Scientist: The surface this minibinder covers is a stretch of strands and flanking loops on a GNAT-family acetyltransferase, mixing hydrophobic and charged side chains.

The target is: MSSVPWLATRDQPLPEDVARILATVPEWFGIEAANAEYIAAARSKETWSVRDLAGRVVGITLVDRHFPHVAEIHLMVVDREVHGTGVGTAMLAAIEADAIGCGVRLLEVKTLGASHADAGYARTRHFYEKFGFLALEETDLWGEDSPCLIMVKPL

The starting binder is: MSKFKFDKSNPEASVEELLERLEGDPQRAALARIYLRHASEPKASEKSRKRAYDVIEALANSPNSDISAIARSVRPS

Predicted complex (target, then binder):
């Protein structure tokens, strides 16, 4: 079977798929209240998805456009079954290309900072760094036990 | 270009360095607005919000007139 590259596209709201995929990755998304907020946000936020050959949603990114020239990755979640296969890369590449065409000049993402050691989030930070995001500083936006690292990518 | 690294002990200098690397006023204003949004975020601690505000205020007083003009343009009126 020849490899088929993942295609990421703008999609309708997919809150049920967000809920399903979050359940596959409790190591990153194990806080029920936070997950409920992501599912609620998915009802209205700009949604990008990757679907497999059967049409099943295997990756979702929610995007906020808070002000001129900034787009924020609010949530990026990939079904555990397809981790390490390039789904996140496909979504970020598609979002970046669309954002440039819309006049966006910075991408922003918030993720778990290194002062809370976690192997999964270390891979997440590395992924964003490889994609060109620069780490700013940790904040306490998510409370004392979950350092929130702001990262930005100039476009 | 040298690798950018944020210095937590001197956040104003780190943000100023990043502003100098950015390609024009829209990117610079976008970065300053991210800090301003953080300064008004009710879920962040008062200390964290004040730190973000202090960074914006320090940039508004930068001797680099391009940086200070951008920082002043994003402050609330």
């Amino acid at each position: 079977m020849s490899s088929v590259p993942w295609l990421a596209t703008r999609d309708q709201p997919l809150p049920e798929d967000v809920a399903r995929i979050l359940a596959t990755v409790p190591e990153w998304f194990g806080i029920e209240a936070a997950n409920a907020e992501y599912i609620a946000a998915a009802r209205s936020k700009e949604t990008w998805s990757v679907r497999d050959l059967a049409g099943r949603v295997v990756g979702i990114t929610l995007v906020d456009r808070h002000f001129p020239h900034v787009a924020e990755i609010h949530l990026m979640v990939v079904d555990r079954e397809v981790h390490g296969t390039g789904v996140g890369t496909a979504m970020l590449a598609a979002i970046e290309a669309d954002a440039i065409g819309c006049g966006v000049r910075l991408l922003e993402v918030k993720t778990l900072g290194a002062s809370h050691a976690d192997a999964g989030y270390a891979r997440t930070r590395h992924f964003y760094e490889k994609f060109g995001f620069l780490a700013l500083e940790e904040t306490d936006l998510w409370g004392e036990d979950s350092p929130c690292l702001i990262m930005v990518k100039p476009l | 270009m040298s690798k950018f690294k944020f210095d937590k002990s001197n956040p104003e200098a780190s943000v100023e360095e990043l502003l100098e690397r950015l390609e024009g006023d829209p990117q610079r204003a976008a970065l300053a607005r991210i800090y301003l949004r953080h300064a008004s975020e009710p879920k962040a601690s008062e200390k964290s919000r004040k730190r973000a505000y202090d960074v914006i205020e320090a940039l508004a007083n930068s001797p680099n007139s391009d940086i200070s003009a951008i920082a002043r343009s994003v402050r609330p009126s």

Colleague: Each candidate makes swaps in the working design, our best binder so far. The structures are predictions, and every change in binding is computed from them, not measured.

Scientist: Take Ala30Met, Arg33His and Ile34Leu in the binder's second helix. Ala30 touches target Leu106, Arg33 target Phe67, and Ile34 target Val70, Leu106 and Glu108. Is this a worse binder?

Colleague: Yes, it is predicted to bind far worse, with no reliable placement on the target. Crowding is possible, but no single swap can be blamed.

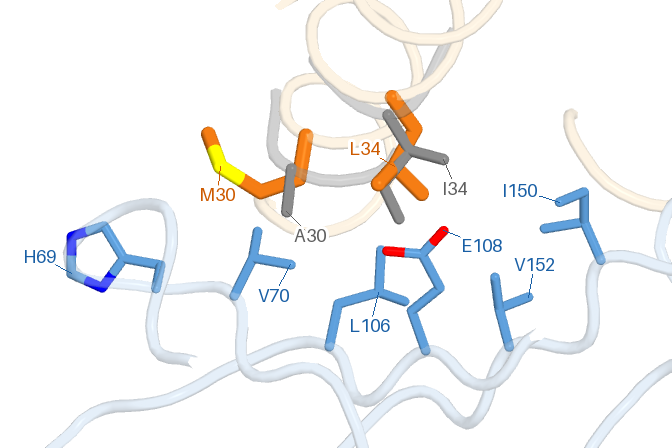
Ile34Leu and Ala30Met near target Val70, Leu106 and Glu108, with old side chains gray, new ones orange and target residues blue. Dashes in these pictures mark polar contacts in a single prediction; the text goes by what most predictions agree on, which may be fewer bonds.

Scientist: Any penalty from Ala29Lys, where the alanine in that helix has no lasting target contact?

Colleague: None; it's a predicted bonus, and this becomes the working design. The lysine has no steady partner either, so contacts don't explain the gain.

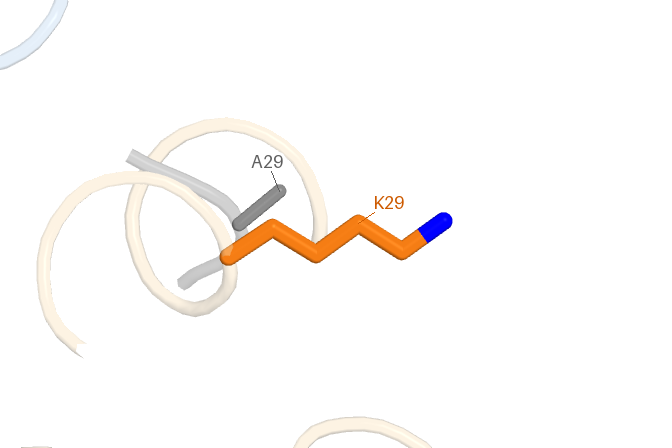
Ala29Lys, with no target residue close enough to draw.

Scientist: What comes of Arg28Lys, Arg33Tyr and His38Leu? Arg28 has no regular partner, Arg33 grazes target Pro68, and His38 rests on target Thr139, Leu141 and Ile150.

Colleague: A large reduction in predicted binding. The binder's position becomes uncertain, leaving the cause open.

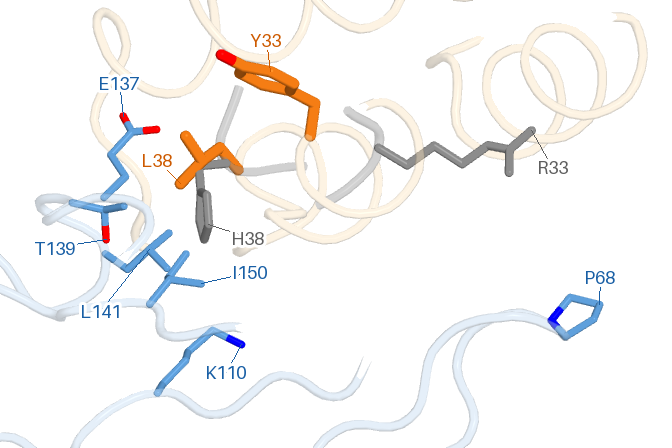
His38Leu and Arg33Tyr near target Pro68, Thr139, Leu141 and Ile150.

Scientist: Do Phe6Gly, Tyr35Asn and His38Tyr strengthen binding? Besides His38's contacts, they involve loop residue Phe6 lying against target Leu136 and Glu137, and Tyr35 hydrogen-bonding to that glutamate.

Colleague: No, modelled binding gets much weaker, with no dependable pose. Removing two aromatic rings may cost packing.

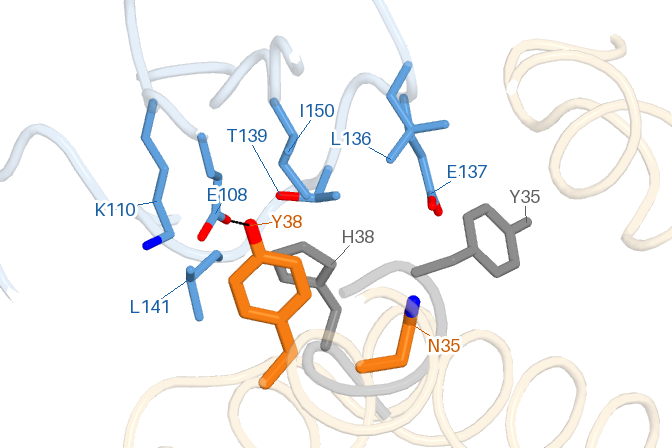
His38Tyr and Tyr35Asn near target Leu136, Glu137 and Thr139.

Scientist: I'm worried about Ala30Glu, His38Arg and Glu41Asn. Ala30 meets target Leu106, while His38 and loop residue Glu41 share target Leu141. Should I be?

Colleague: Yes, binding is predicted to worsen sharply, and no clear arrangement emerges. New charges beside hydrophobic side chains could be costly.

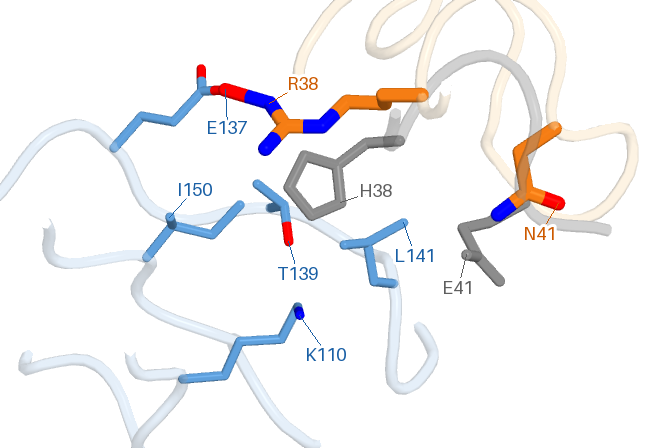
His38Arg and Glu41Asn near target Thr139, Leu141 and Ile150.

Scientist: Is the binder worse with Glu23Ser, Gln27Arg and Arg37Met? Glu23 salt-bridges target Arg105, and Gln27 hydrogen-bonds to the target backbone at Arg105 and Leu155. Arg37 lies against target His66 and Phe67 and salt-bridges Glu72 and Glu108.

Colleague: Yes, it is expected to bind worse. Those salt bridges and the backbone bond to Arg105 disappear, though Met37 keeps the packing. The polar losses may matter collectively.

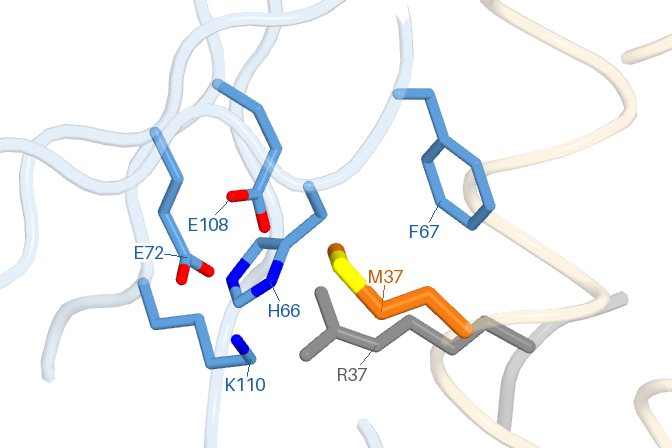
Arg37Met near target His66, Phe67, Glu72 and Glu108.

Scientist: Any penalty from Leu19Ala, Pro26Ser and Arg37Ala? Leu19, in the first helix, has no stable target contact, Pro26 touches target His69, and Arg37 holds those salt bridges.

Colleague: None; predicted binding improves, and all three carry forward. Ser26 keeps target His69 and adds a hydrogen bond to target Arg105, while Ala37 retains only target Phe67. The new bond may help, and Arg37's bridges appear dispensable here.

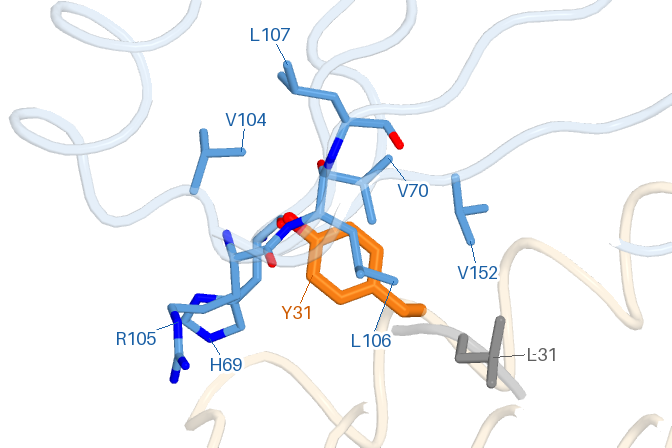
Leu31Tyr laid onto the earlier pose, near target Val70, Leu106 and Val152.

Scientist: That candidate comes just after a lone swap, Leu31Tyr, made on the Ala29Lys design, where Leu31 nestles against target Leu106, Leu136 and Val152. What's the outcome there?

Colleague: A large predicted reduction, with no trustworthy pose, perhaps because the ring is too bulky. Leu31 therefore stays, and the working design carries Ala19, Ser26, Lys29 and Ala37.

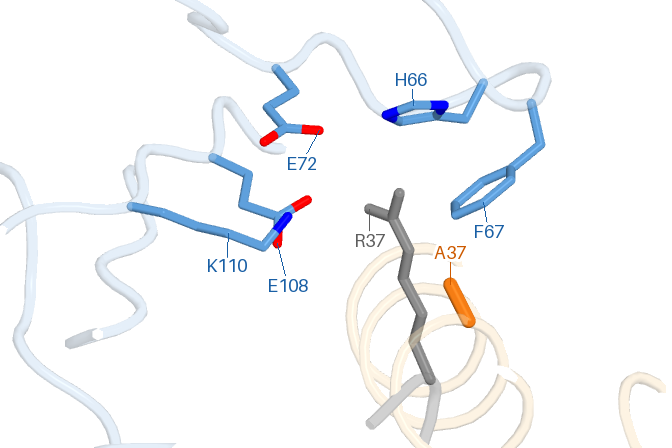
Arg37Ala near target His66, Phe67, Glu72 and Glu108.

Scientist: Do Arg33Tyr, Ala37Arg and His38Leu strengthen binding? Arg33 now lies on target Phe67 and Pro68, Ala37 touches that phenylalanine, and His38 just brushes target Ile150.

Colleague: Yes, modelled binding strengthens, giving a new working design. Tyr33 keeps both partners, Arg37 regains the bridge to target Glu72 despite nearby Lys110, and Leu38 covers target Thr139, Leu141 and Ile150. Leucine plausibly suits that mostly hydrophobic patch. Tyr33 and Leu38 fare badly in the earlier candidate with Arg28Lys, so context seems to matter.

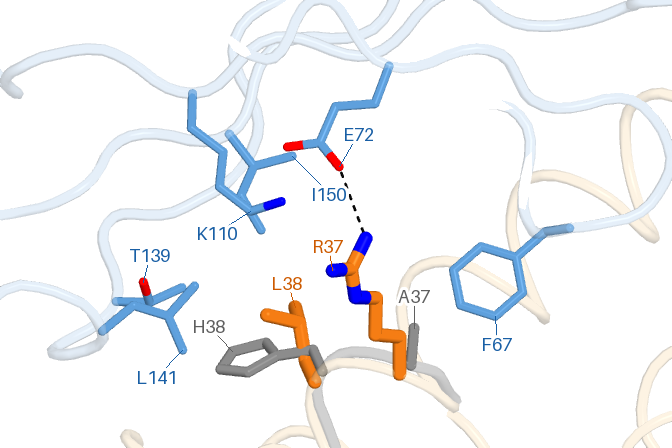
Ala37Arg and His38Leu near target Phe67, Glu72, Leu141 and Ile150.

Scientist: Should I worry about Glu23Ser, Ala30Ile and Val55Leu? Glu23 has a backbone hydrogen bond with target Arg105, Ala30 sits against target His69 and Leu106, and third-helix Val55 has no consistent partner.

Colleague: Yes, predicted binding falls steeply, without a settled pose. Branched isoleucine may not fit where alanine does.

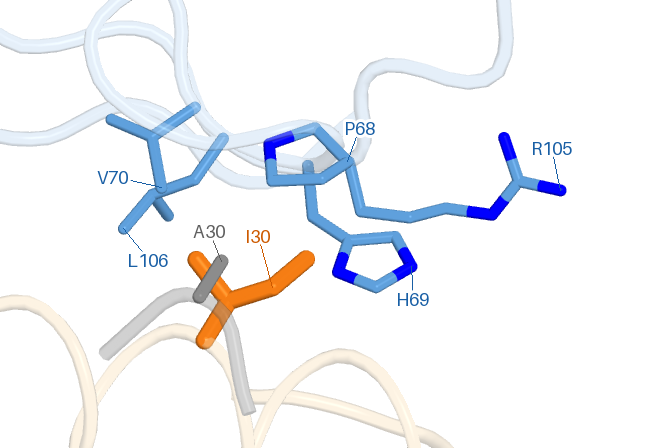
Ala30Ile near target His69, Val70 and Leu106.

Scientist: Is it worse after Met1Trp, Phe6Asn and Ile34His? Met1 touches target Leu134, Phe6 target Leu136 and Glu137, and Ile34 target Val70 and Glu108.

Colleague: Yes, far worse in the prediction, and its placement is unclear. Polar replacements at 6 and 34 probably serve this hydrophobic packing poorly.

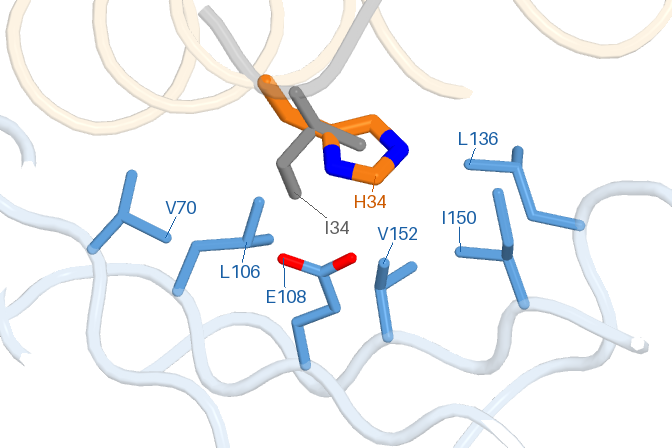
Ile34His near target Val70, Leu106 and Glu108.

Scientist: Any penalty from Ser26Pro, Tyr35Ala and Pro42Arg? Ser26 bonds to target Arg105, Tyr35 lies on target Leu136 and bonds to Glu137, and loop residue Pro42 has no persistent contact.

Colleague: Yes, a heavy computed penalty, with no reliable pose. Losing both hydrogen-bonding hydroxyls and the aromatic ring could account for it.

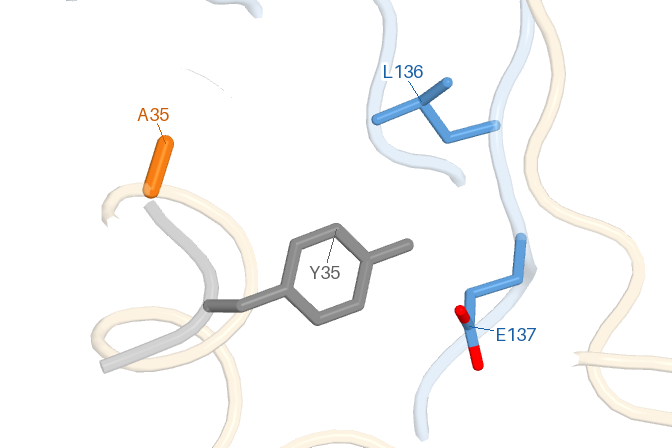
Tyr35Ala laid onto the earlier pose, beside target Leu136 and Glu137.

Scientist: What's the outcome of Phe4Arg, Tyr35Arg and Ser48Thr? Phe4 rests on target Leu134, while Tyr35 and Ser48 hydrogen-bond to target Glu137 and Asp140, respectively.

Colleague: A large predicted reduction, with the docking unresolved. Arginine might seem a match for Glu137, but charge may not replace aromatic packing.

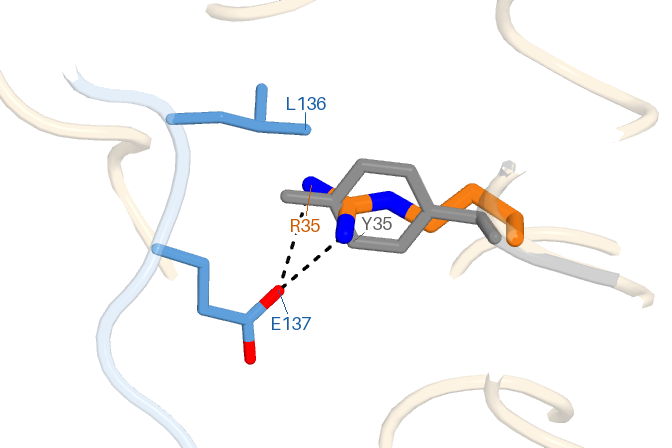
Tyr35Arg beside target Leu136 and Glu137.

Scientist: Does Glu41Asp, shortening the side chain against target Leu141, strengthen binding?

Colleague: No, predicted binding stays about the same, so Glu41 remains. Aspartate still reaches Leu141, suggesting some tolerance for length, although binder Leu38 loses target Ile150.

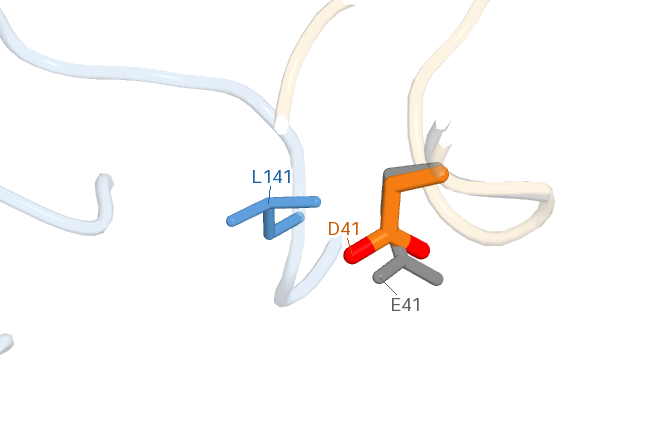
Glu41Asp beside target Leu141.

Scientist: Might Ser26Pro, Glu41Asp and Val55Ile wreck binding? Ser26 engages target His69 and Arg105, Glu41 meets target Leu141, and Val55 has no firm contact.

Colleague: Yes, binding is expected to worsen greatly. Pro26 touches both partners without the hydrogen bond, Asp41 keeps its contact, and Ile55 skims target Glu137. Binder Leu31 and Ile34 gain packing, but Phe4 and Phe6 lose theirs. The losses presumably outweigh the gains.

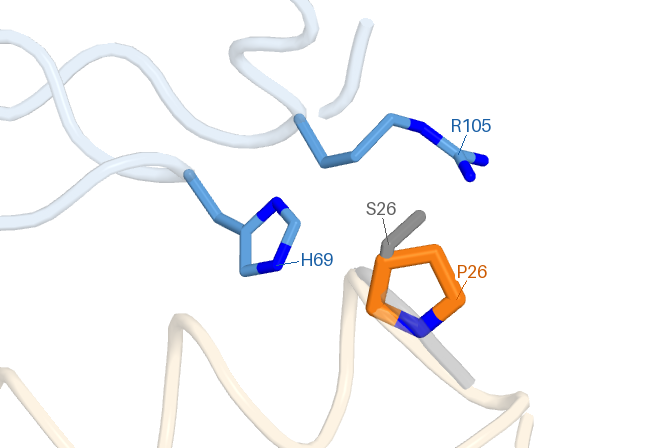
Ser26Pro beside target His69 and Arg105.

Scientist: Is this working design worse with Leu31Tyr, now that Leu31 only grazes target Leu106 and Leu136?

Colleague: Yes, it is predicted to bind far worse. Tyrosine presses on both and on target Val152, but the binder shifts, breaking contacts made by its Phe4, Phe6 and Leu22. The ring seems to gain local packing at the wider interface's expense.

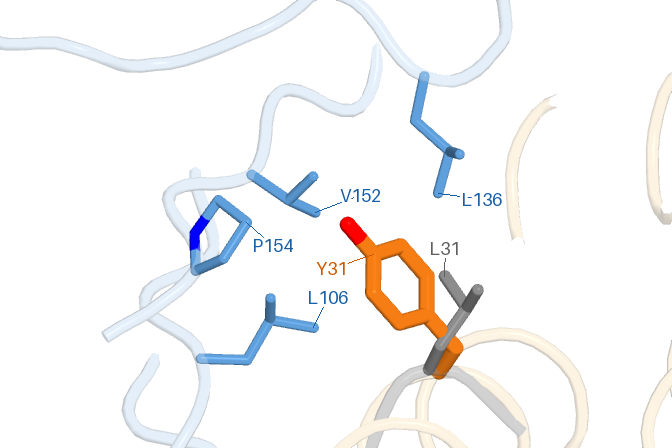
Leu31Tyr near target Leu106, Leu136, Val152 and Pro154.

Scientist: Any penalty from Leu18Arg, Leu38Lys and Arg51His? Leu18 brushes target Leu134, Leu136 and Val152, Leu38 covers target Thr139, Leu141 and Ile150, and Arg51 salt-bridges target Glu137.

Colleague: Yes, a large predicted penalty, and no convincing pose. Burying charges and removing the bridging arginine could both contribute.

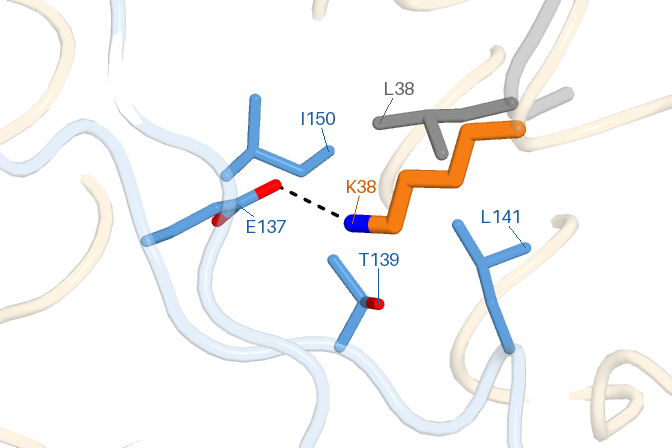
Leu38Lys near target Thr139, Leu141 and Ile150.

Scientist: What comes of Ser26Pro, Tyr33Phe and Leu38Lys? Ser26 bonds to target Arg105, Tyr33 lies on target Phe67 and Pro68, and Leu38 covers that same patch.

Colleague: A steep reduction in modelled binding, with placement uncertain. Pro26 and Lys38 recur in losing candidates, so this says little about phenylalanine itself.

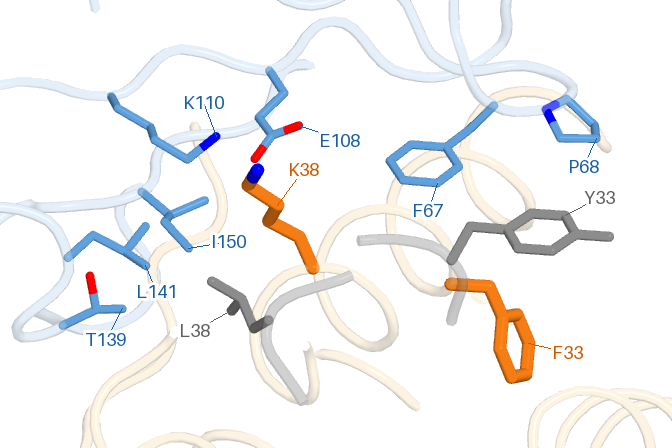
Leu38Lys and Tyr33Phe laid onto the earlier pose, near target Phe67, Pro68, Leu141 and Ile150.

Scientist: Does Leu31Met strengthen binding, given leucine's light touch on target Leu106 and Leu136?

Colleague: No, predicted binding gets weaker. Methionine touches them just as lightly. Binder Gln27 gains target Pro154, while Tyr35 loses its packing against target Glu137, which may contribute.

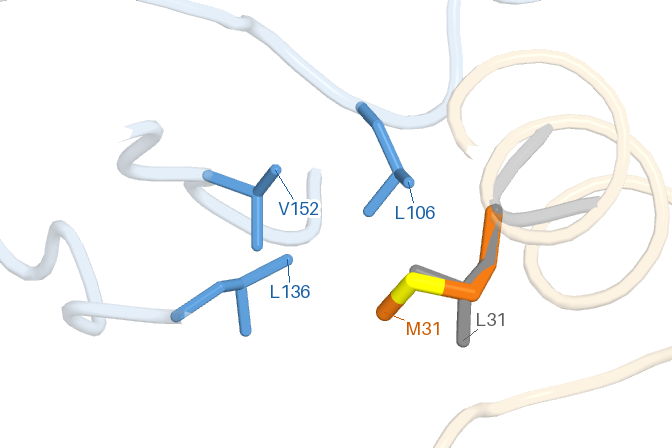
Leu31Met near target Leu106, Leu136 and Val152.

Scientist: Which design comes out best overall?

Colleague: The one carrying Leu19Ala, Pro26Ser, Ala29Lys, Arg33Tyr and His38Leu, with Arg37 restored. It is predicted to bind far better than the start, with a confidently modelled interface.

Its sequence is: MSKFKFDKSNPEASVEELAERLEGDSQRKALAYIYLRLASEPKASEKSRKRAYDVIEALANSPNSDISAIARSVRPS

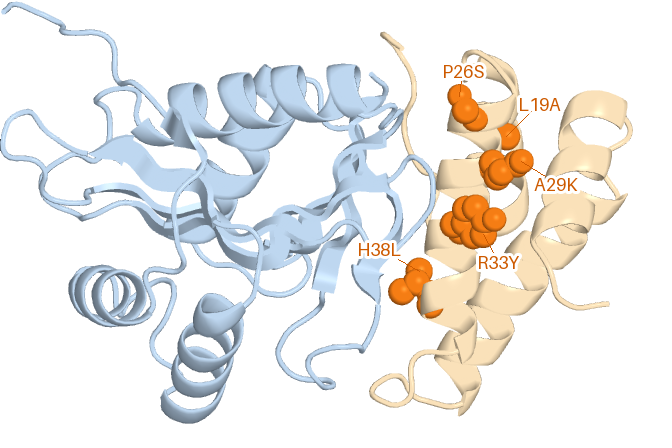
The final complex, with the target pale blue, the binder pale orange and side chains differing from the start as orange spheres.

Scientist: So what does this target want from a binder?

Colleague: The predictions favor a helix presenting hydrophobic side chains: small Ala30 against target Leu106, Tyr33 on target Phe67 and Pro68, Ile34 on target Val70, and Leu38 on target Leu141 and Ile150. The binder's Phe4 and Phe6 extend that cover to target Leu134 and Leu136.

Around this, they favor polar partners: Ser26 for target Arg105, Gln27 for the target backbone, Tyr35 and Arg51 for target Glu137, and Ser45 and Ser48 for target Asp140. Arg37 pairs with target Glu72 but seems optional.

They argue against tyrosine or methionine replacing Leu31. Less certainly, because those swaps come in groups, they disfavor bulk at binder position 30, charge at 38, proline at 26, and losing the rings at 4, 6 and 35.